A methionine, set in a helix among phenylalanines and flanked by lysines and arginines, marks this site on a HAD family hydrolase.

Target sequence: MIFDRFFPDMYVRSVYELPIDELKKRSIKVLVFDIDNTLAPFDVAKPDDDIVELLKFLKKQGFKLSILSNNNKERIEIFNENLGTLAVYKAGKPGIKKLRAVMKRFDALPEETAMIGDQAFTDVWCGNRAGALSILTSPICKRDQLITKVKRGMERFVMGFYFRREGIKPFKIN

Starting design, a 79-residue minibinder: SRRARRRRLLRAEGRVNFPGLGELSAEEFAAFLADLDEAERESPALRPAIRAFKGNPDPSSPEGVRLFQELLRQVLDAL

Folding the sequences together gives this model.
Amino acid sequence: MIFDRFFPDMYVRSVYELPIDELKKRSIKVLVFDIDNTLAPFDVAKPDDDIVELLKFLKKQGFKLSILSNNNKERIEIFNENLGTLAVYKAGKPGIKKLRAVMKRFDALPEETAMIGDQAFTDVWCGNRAGALSILTSPICKRDQLITKVKRGMERFVMGFYFRREGIKPFKIN
Amino acid sequence: SRRARRRRLLRAEGRVNFPGLGELSAEEFAAFLADLDEAERESPALRPAIRAFKGNPDPSSPEGVRLFQELLRQVLDAL
């Protein structure tokens, strides 16, 4: 099927619903996150306290954490300032070059790595191309630039085949 | 046009089959067409590709799939 490359291995409402026991069972060592609409709205500069606490909890669970964003250096450095993750900007997703660099930095195999994000056409596809576990989240908010709205519409169309195959409905976006 | 609106309503009321991909509900397909209508109004750069896709009578045909893939490529290139 021509859309299989966009289909995630896991679909969750948010990063708060990551199935931690299942990830450990699959020997996942590295969690790689997008930022915009995955950890925070695109127009919010810093993570809220709940996200900071979640990332601290994931570190205590033994995961190594990275941020992998197509956004610019300034956005990523401000966001990561107090998180202590390996932060990669201008990642070029769905290109896999920088995701592979993250894996190498943590001495992790693709099958030990999860790529987590809200965009099928960048995050999920990047994860799938790299052989990582792809986890699709629902986007935090509907606010997008115009071109992003078109991409969302295309993603919704493609993902309709995924949801039908899995017998599930997409989560509501507030 | 009234004819174009009626064609969209007829597609929205039935299932749209995409051979090798599966079916969409009428609601799912109508929602997609609404997204494309908005994008057509707001994105001059994508407008020709959107119109080409919407103008094809059978989106599941080889030409319909080709037009969808071309539209997708242009959306991804604009990222």

Every structure and binding outcome here comes from computation rather than experiment. Each step mutates the parent, meaning the best binder so far. Mutations are always in the binder, while M1, I2, F3, F6 and all residues numbered above 79, including that methionine, M154, belong to the target.

The first step changes F to S at position 32, in helix 2, and L to M at position 72, in helix 4. F32 rests on G153, M154 and F157, and L72 on F121 and M154. The predicted effect on binding is a reduction, so the parent stays. The variant has no reliable placement on the target. Losing the aromatic ring is a plausible cause, but the two mutations cannot be separated.

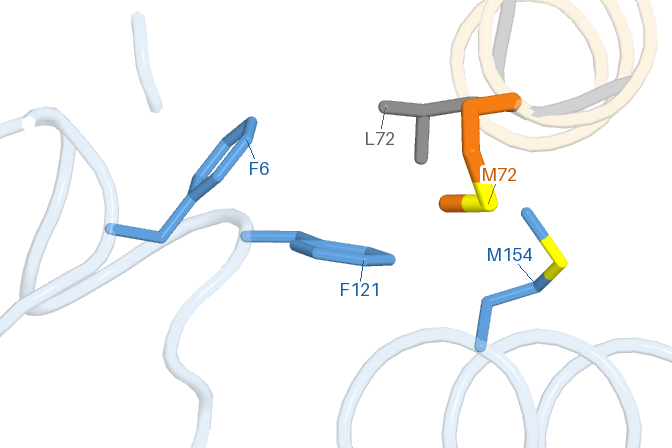
L to M at position 72, overlaid on the parent's pose near F6, F121 and M154, with the old side chain gray, the new one orange and target residues blue. Throughout, dashed lines are the polar contacts of just the one model drawn; the text goes by what most predictions agree on, which may be fewer bonds.

Next come G to D at position 55, L to S at 76 and A to Y at 78. G55 has no lasting target contact, L76 lies against F121 and W125, and A78 grazes I147. The computed verdict is detrimental, and the mutations are dropped. No dependable complex emerges, perhaps because serine leaves the target's aromatic pair uncovered.

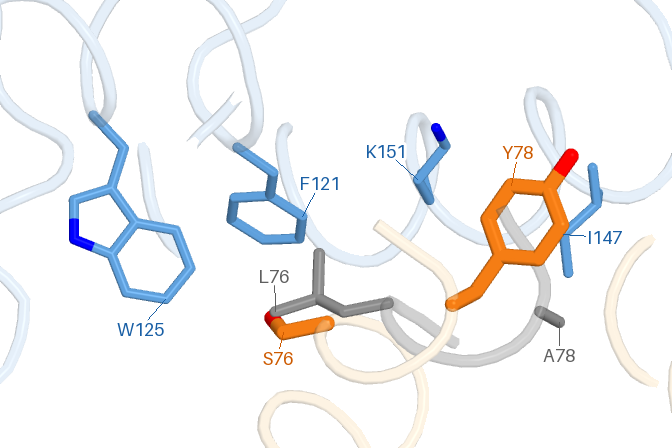
L to S at position 76 and A to Y at 78, with F121, W125, I147 and K151.

In strand 2, we try L to V at position 24, where leucine touches F157, G160 and F161. Set against the parent, predicted binding is superior, and this variant becomes the parent. Valine keeps both phenylalanines and lets go of G160, while the binder's Q69 reaches I2. A shorter, beta-branched side chain may suit the strand while remaining hydrophobic enough for the rings.

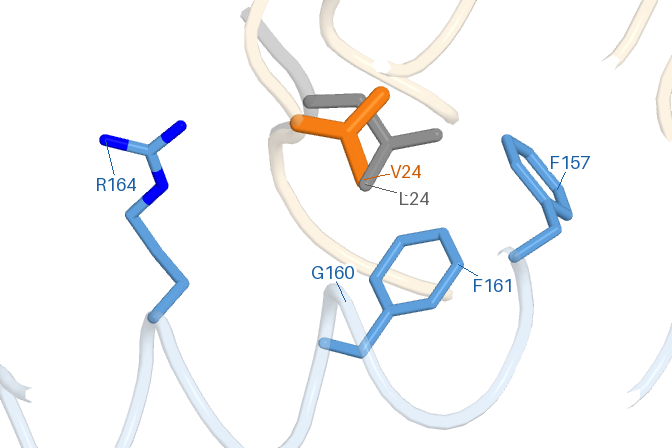
L to V at position 24, with F157, G160, F161 and R164.

The following step combines F to W at position 32 with L to D at 71. Both original residues contact M154, and F32 also meets F157. The pair is predicted to weaken binding greatly and is discarded. The model cannot settle on a bound arrangement. Burying a carboxylate against methionine should be costly, and tryptophan may also crowd the site.

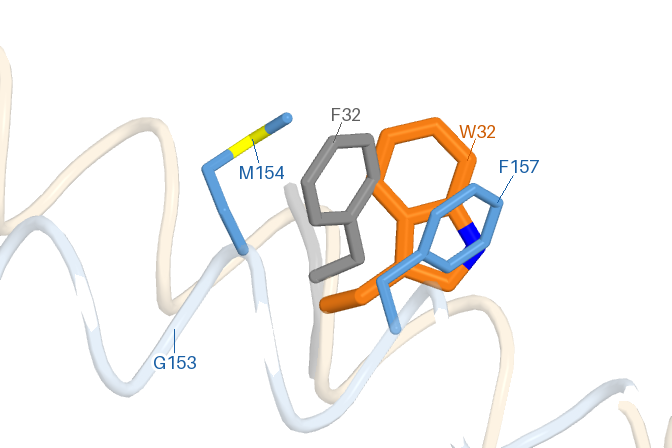
F to W at position 32, overlaid on the parent's pose beside G153, M154 and F157.

In helix 3, I to L at position 50 replaces a residue with no persistent target contact. The modelled effect is a reduction in binding, so isoleucine stays. Leucine makes no lasting contact either, leaving the loss unexplained.

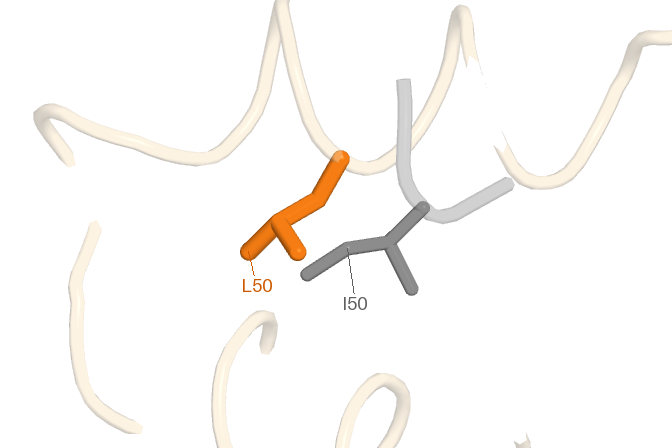
I to L at position 50, with no target residue close enough to draw.

Now we make G to W at position 20, E to A at 28 and L to Q at 46. G20, in a loop, brushes M1, E28 forms a salt bridge with R164, and L46 only skims V150. The computed verdict is beneficial, and all three carry forward. W20 lies against I2, A28 grazes F157, and Q46 settles on V150. The binder's S43 and I50 also reach V150 and its A39 meets K149, while Q69 loses I2 and L72 loses F3. Better coverage around V150 may outweigh the lost salt bridge, though no single mutation can take the credit.

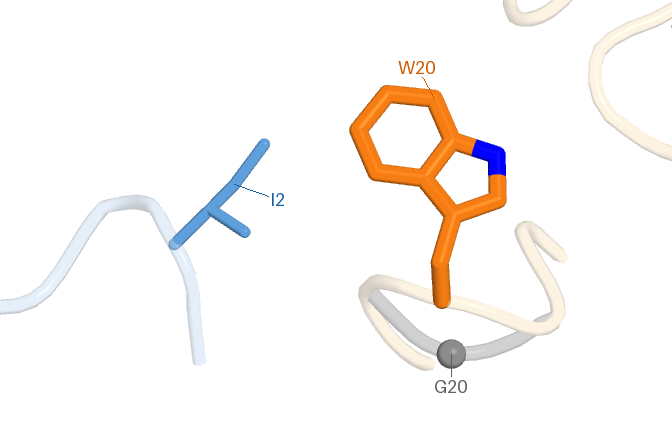
G to W at position 20, with I2.

The next pair is V to S at position 24 and I to Q at 50. V24 covers F157 and F161, and I50 now touches V150. Predicted binding proves far inferior to the parent's, and neither is kept. No convincing docked structure results, plausibly because both mutations put polar groups against greasy surfaces.

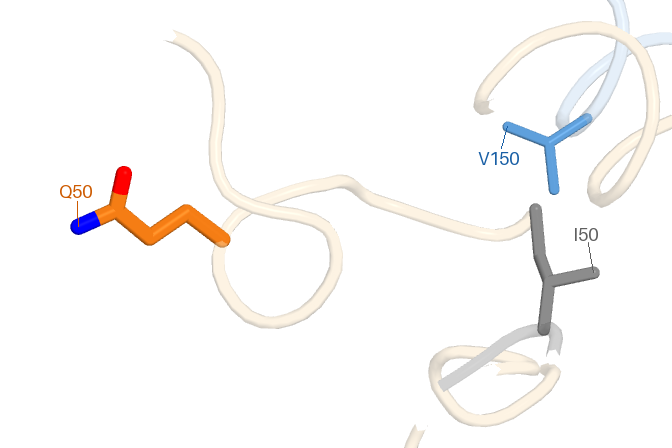
I to Q at position 50, overlaid on the parent's pose beside V150.

We then try K to A at position 54, which has no regular target contact, and L to F at 72, which rests on M154. Together they are predicted to strengthen binding, giving a new parent. A54 stays clear of the target, whereas F72 spans F3, F6 and M154. Elsewhere in the binder, L21 gains F157 and L79 gains W125, while F18 loses F157 and W20 loses I2. The ring probably helps by joining the target's aromatic cluster, although it is not tested alone.

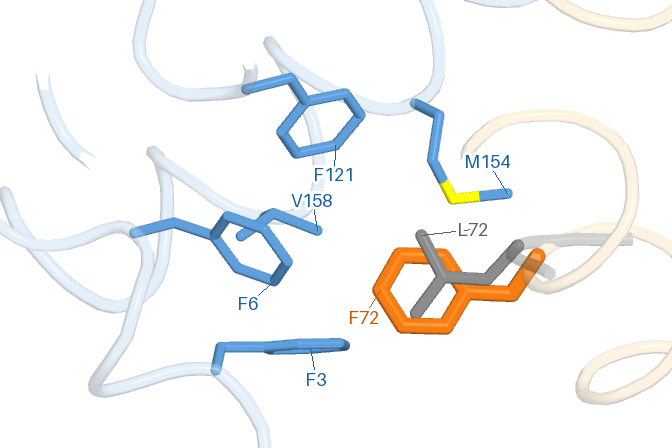
L to F at position 72, with F3, F6, F121, M154 and V158.

E to G at position 13 alters a loop residue with no sustained target contact. The predicted effect is neutral, and the parent is retained. Glycine also stays off the target, so this side chain appears to contribute little.

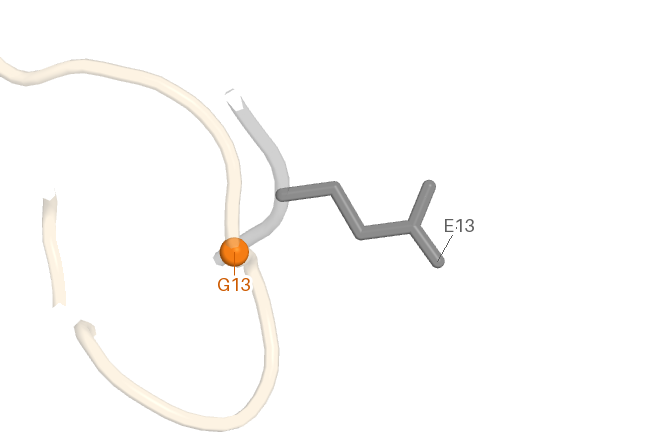
E to G at position 13, with no target residue in range.

Another step makes V to L at position 24, F to L at 72 and V to I at 75. V24 touches F161, F72 contacts F3, F6 and M154, and V75 sits among F121, V150, K151 and M154. The computed verdict is strongly detrimental, and the set is rejected. The variant lacks a trustworthy binding mode. Two mutations undo parts of earlier gains, and isoleucine may overfill the space at 75, so the blame cannot be assigned.

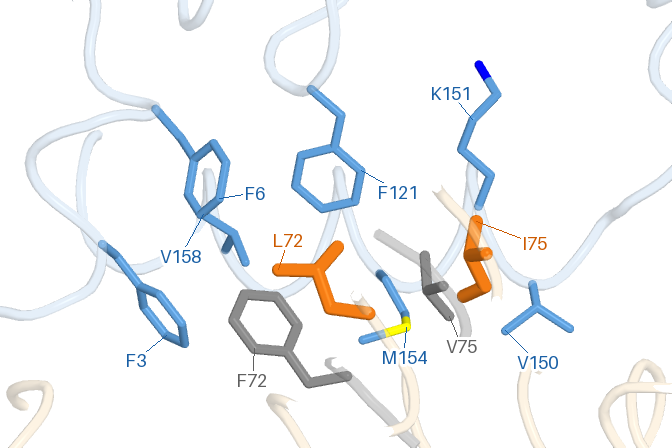
V to I at position 75 and F to L at 72, with F3, F6, F121, V150, K151 and M154.

In helix 2, we pair F to R at position 32 with E to K at 42. F32 lies over G153, M154 and F157, and E42 forms a salt bridge with K149. Modelled binding is far inferior, so the parent stands. No reliable complex is found. Both mutations bring positive charge toward an already basic helix, and arginine is probably a poor cover for its nonpolar face.

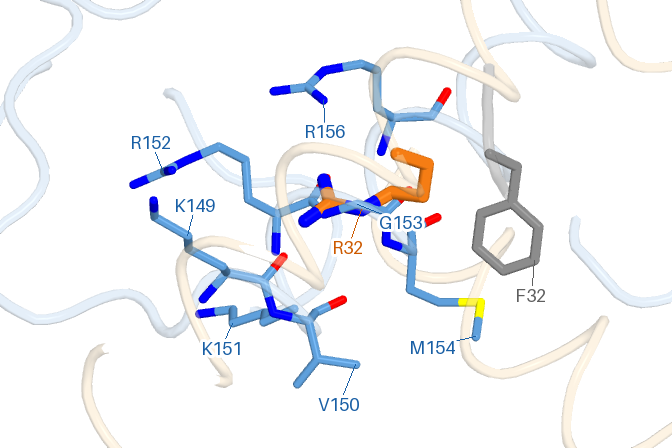
F to R at position 32, overlaid on the parent's pose near K149, G153, M154 and R156.

Q to R at position 74 changes a helix 4 residue with no steady partner on the target. It is predicted to weaken binding and is set aside. Arginine finds no partner either, while the binder's F18 takes over from F29 on F157. These contacts do not explain the loss, though longer-range charge repulsion is possible.

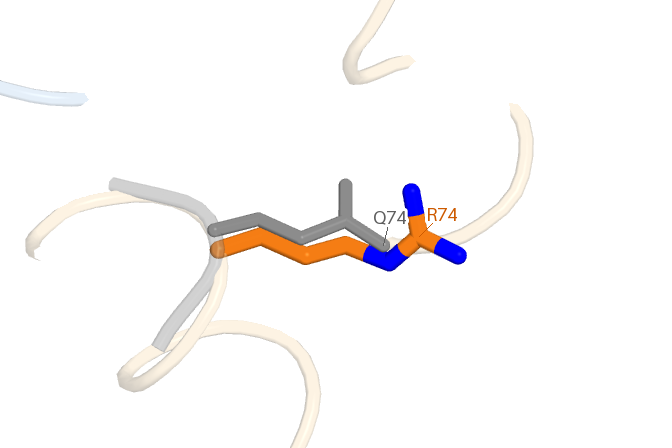
Q to R at position 74, with no target residue near enough to show.

G to D at position 55, where glycine still has no lasting target contact, now comes alone. The predicted effect is neutral, and glycine stays. Aspartate makes no stable contact, while the binder's F18 regains F157, W20 regains I2 and L21 loses F157. This points to position 76 or 78 for the loss in the second step, although the parent has since changed.

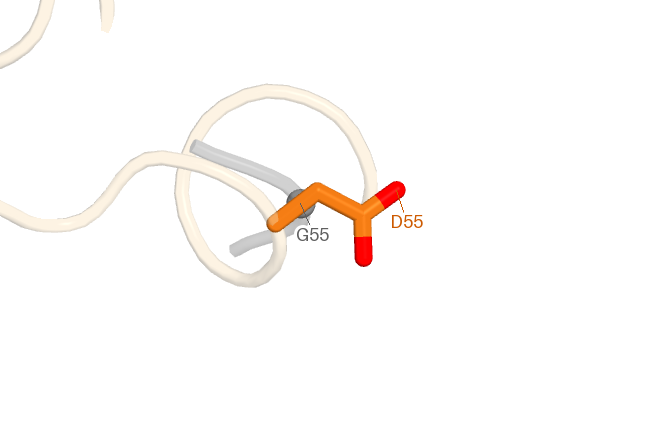
G to D at position 55, with no target residue in range.

We next make E to W at position 38, S to T at 43 and L to F at 71. E38 forms a salt bridge with K149, S43 touches V150, and L71 touches M154. The computed verdict is strongly detrimental, and none is kept. The model gives no dependable placement. A lost charge pair and added bulk at three contact positions could each contribute.

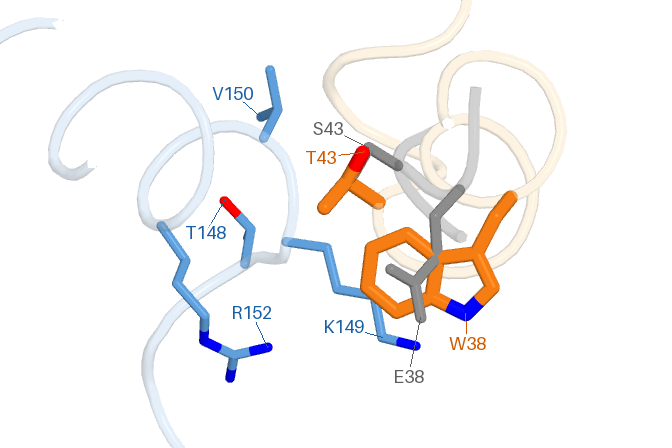
E to W at position 38 and S to T at 43, with T148, K149, V150 and R152.

Then come F to Y at position 32 and L to M at 71. Both original residues lie on M154, with F32 extending over G153 and F157. Against the parent, predicted binding is far inferior, and both are dropped. Even these conservative mutations leave no credible complex. The fit around M154 may be too exact for an extra hydroxyl or a reshaped side chain.

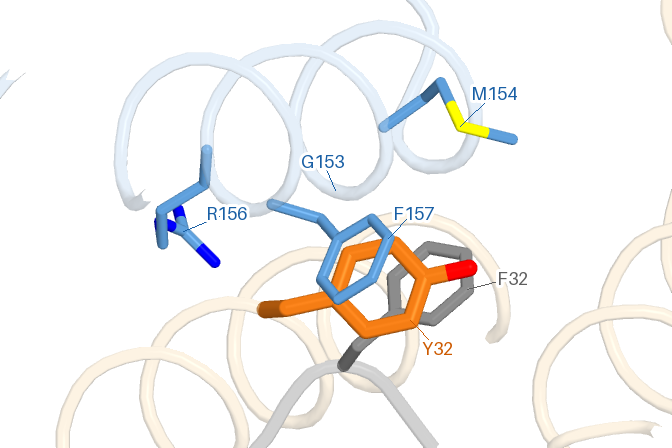
F to Y at position 32, overlaid on the parent's pose with G153, M154, R156 and F157.

The best design is the parent from the eighth step, carrying W20, V24, A28, Q46, A54 and F72. It is predicted to bind far better than the starting design, with a confidently modelled interface.

Final sequence: SRRARRRRLLRAEGRVNFPWLGEVSAEAFAAFLADLDEAERESPAQRPAIRAFAGNPDPSSPEGVRLFQELFRQVLDAL

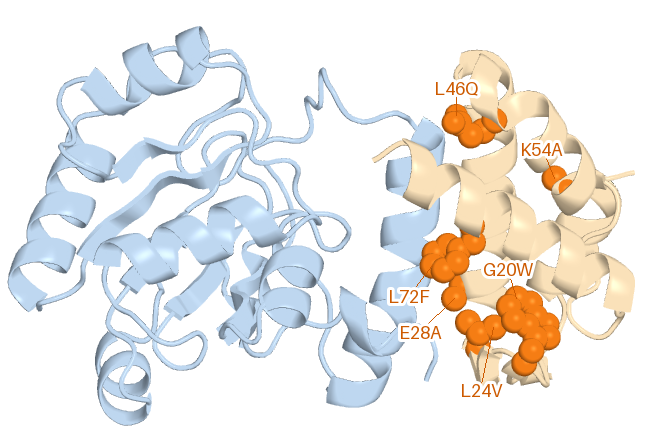
The final complex, with the target pale blue, the binder pale orange and side chains that differ from the start as orange spheres.

For this target, the predictions favor a close hydrophobic fit around M154, supplied by the binder's F32, F68, L71, F72 and V75. Phenylalanine at 72 also reaches F3 and F6. On one side, the binder's L21 and compact V24 cover F161. On the other, its L76 and L79 cover F121 and W125, while A39, S43, Q46 and I50 surround V150. Acidic side chains suit the basic rim, with the binder's D35 pairing with R156 and its E38 and E42 with K149.

The predictions argue against polar replacements at the binder's hydrophobic contacts, added positive charge and extra bulk at 32 or 71. Every variant altering either of those two positions fares worse, though always alongside another mutation. Positions 13 and 55 tolerate the mutations tried singly, but the losses at 50 and 74 show that a residue without a target contact is not necessarily free to change.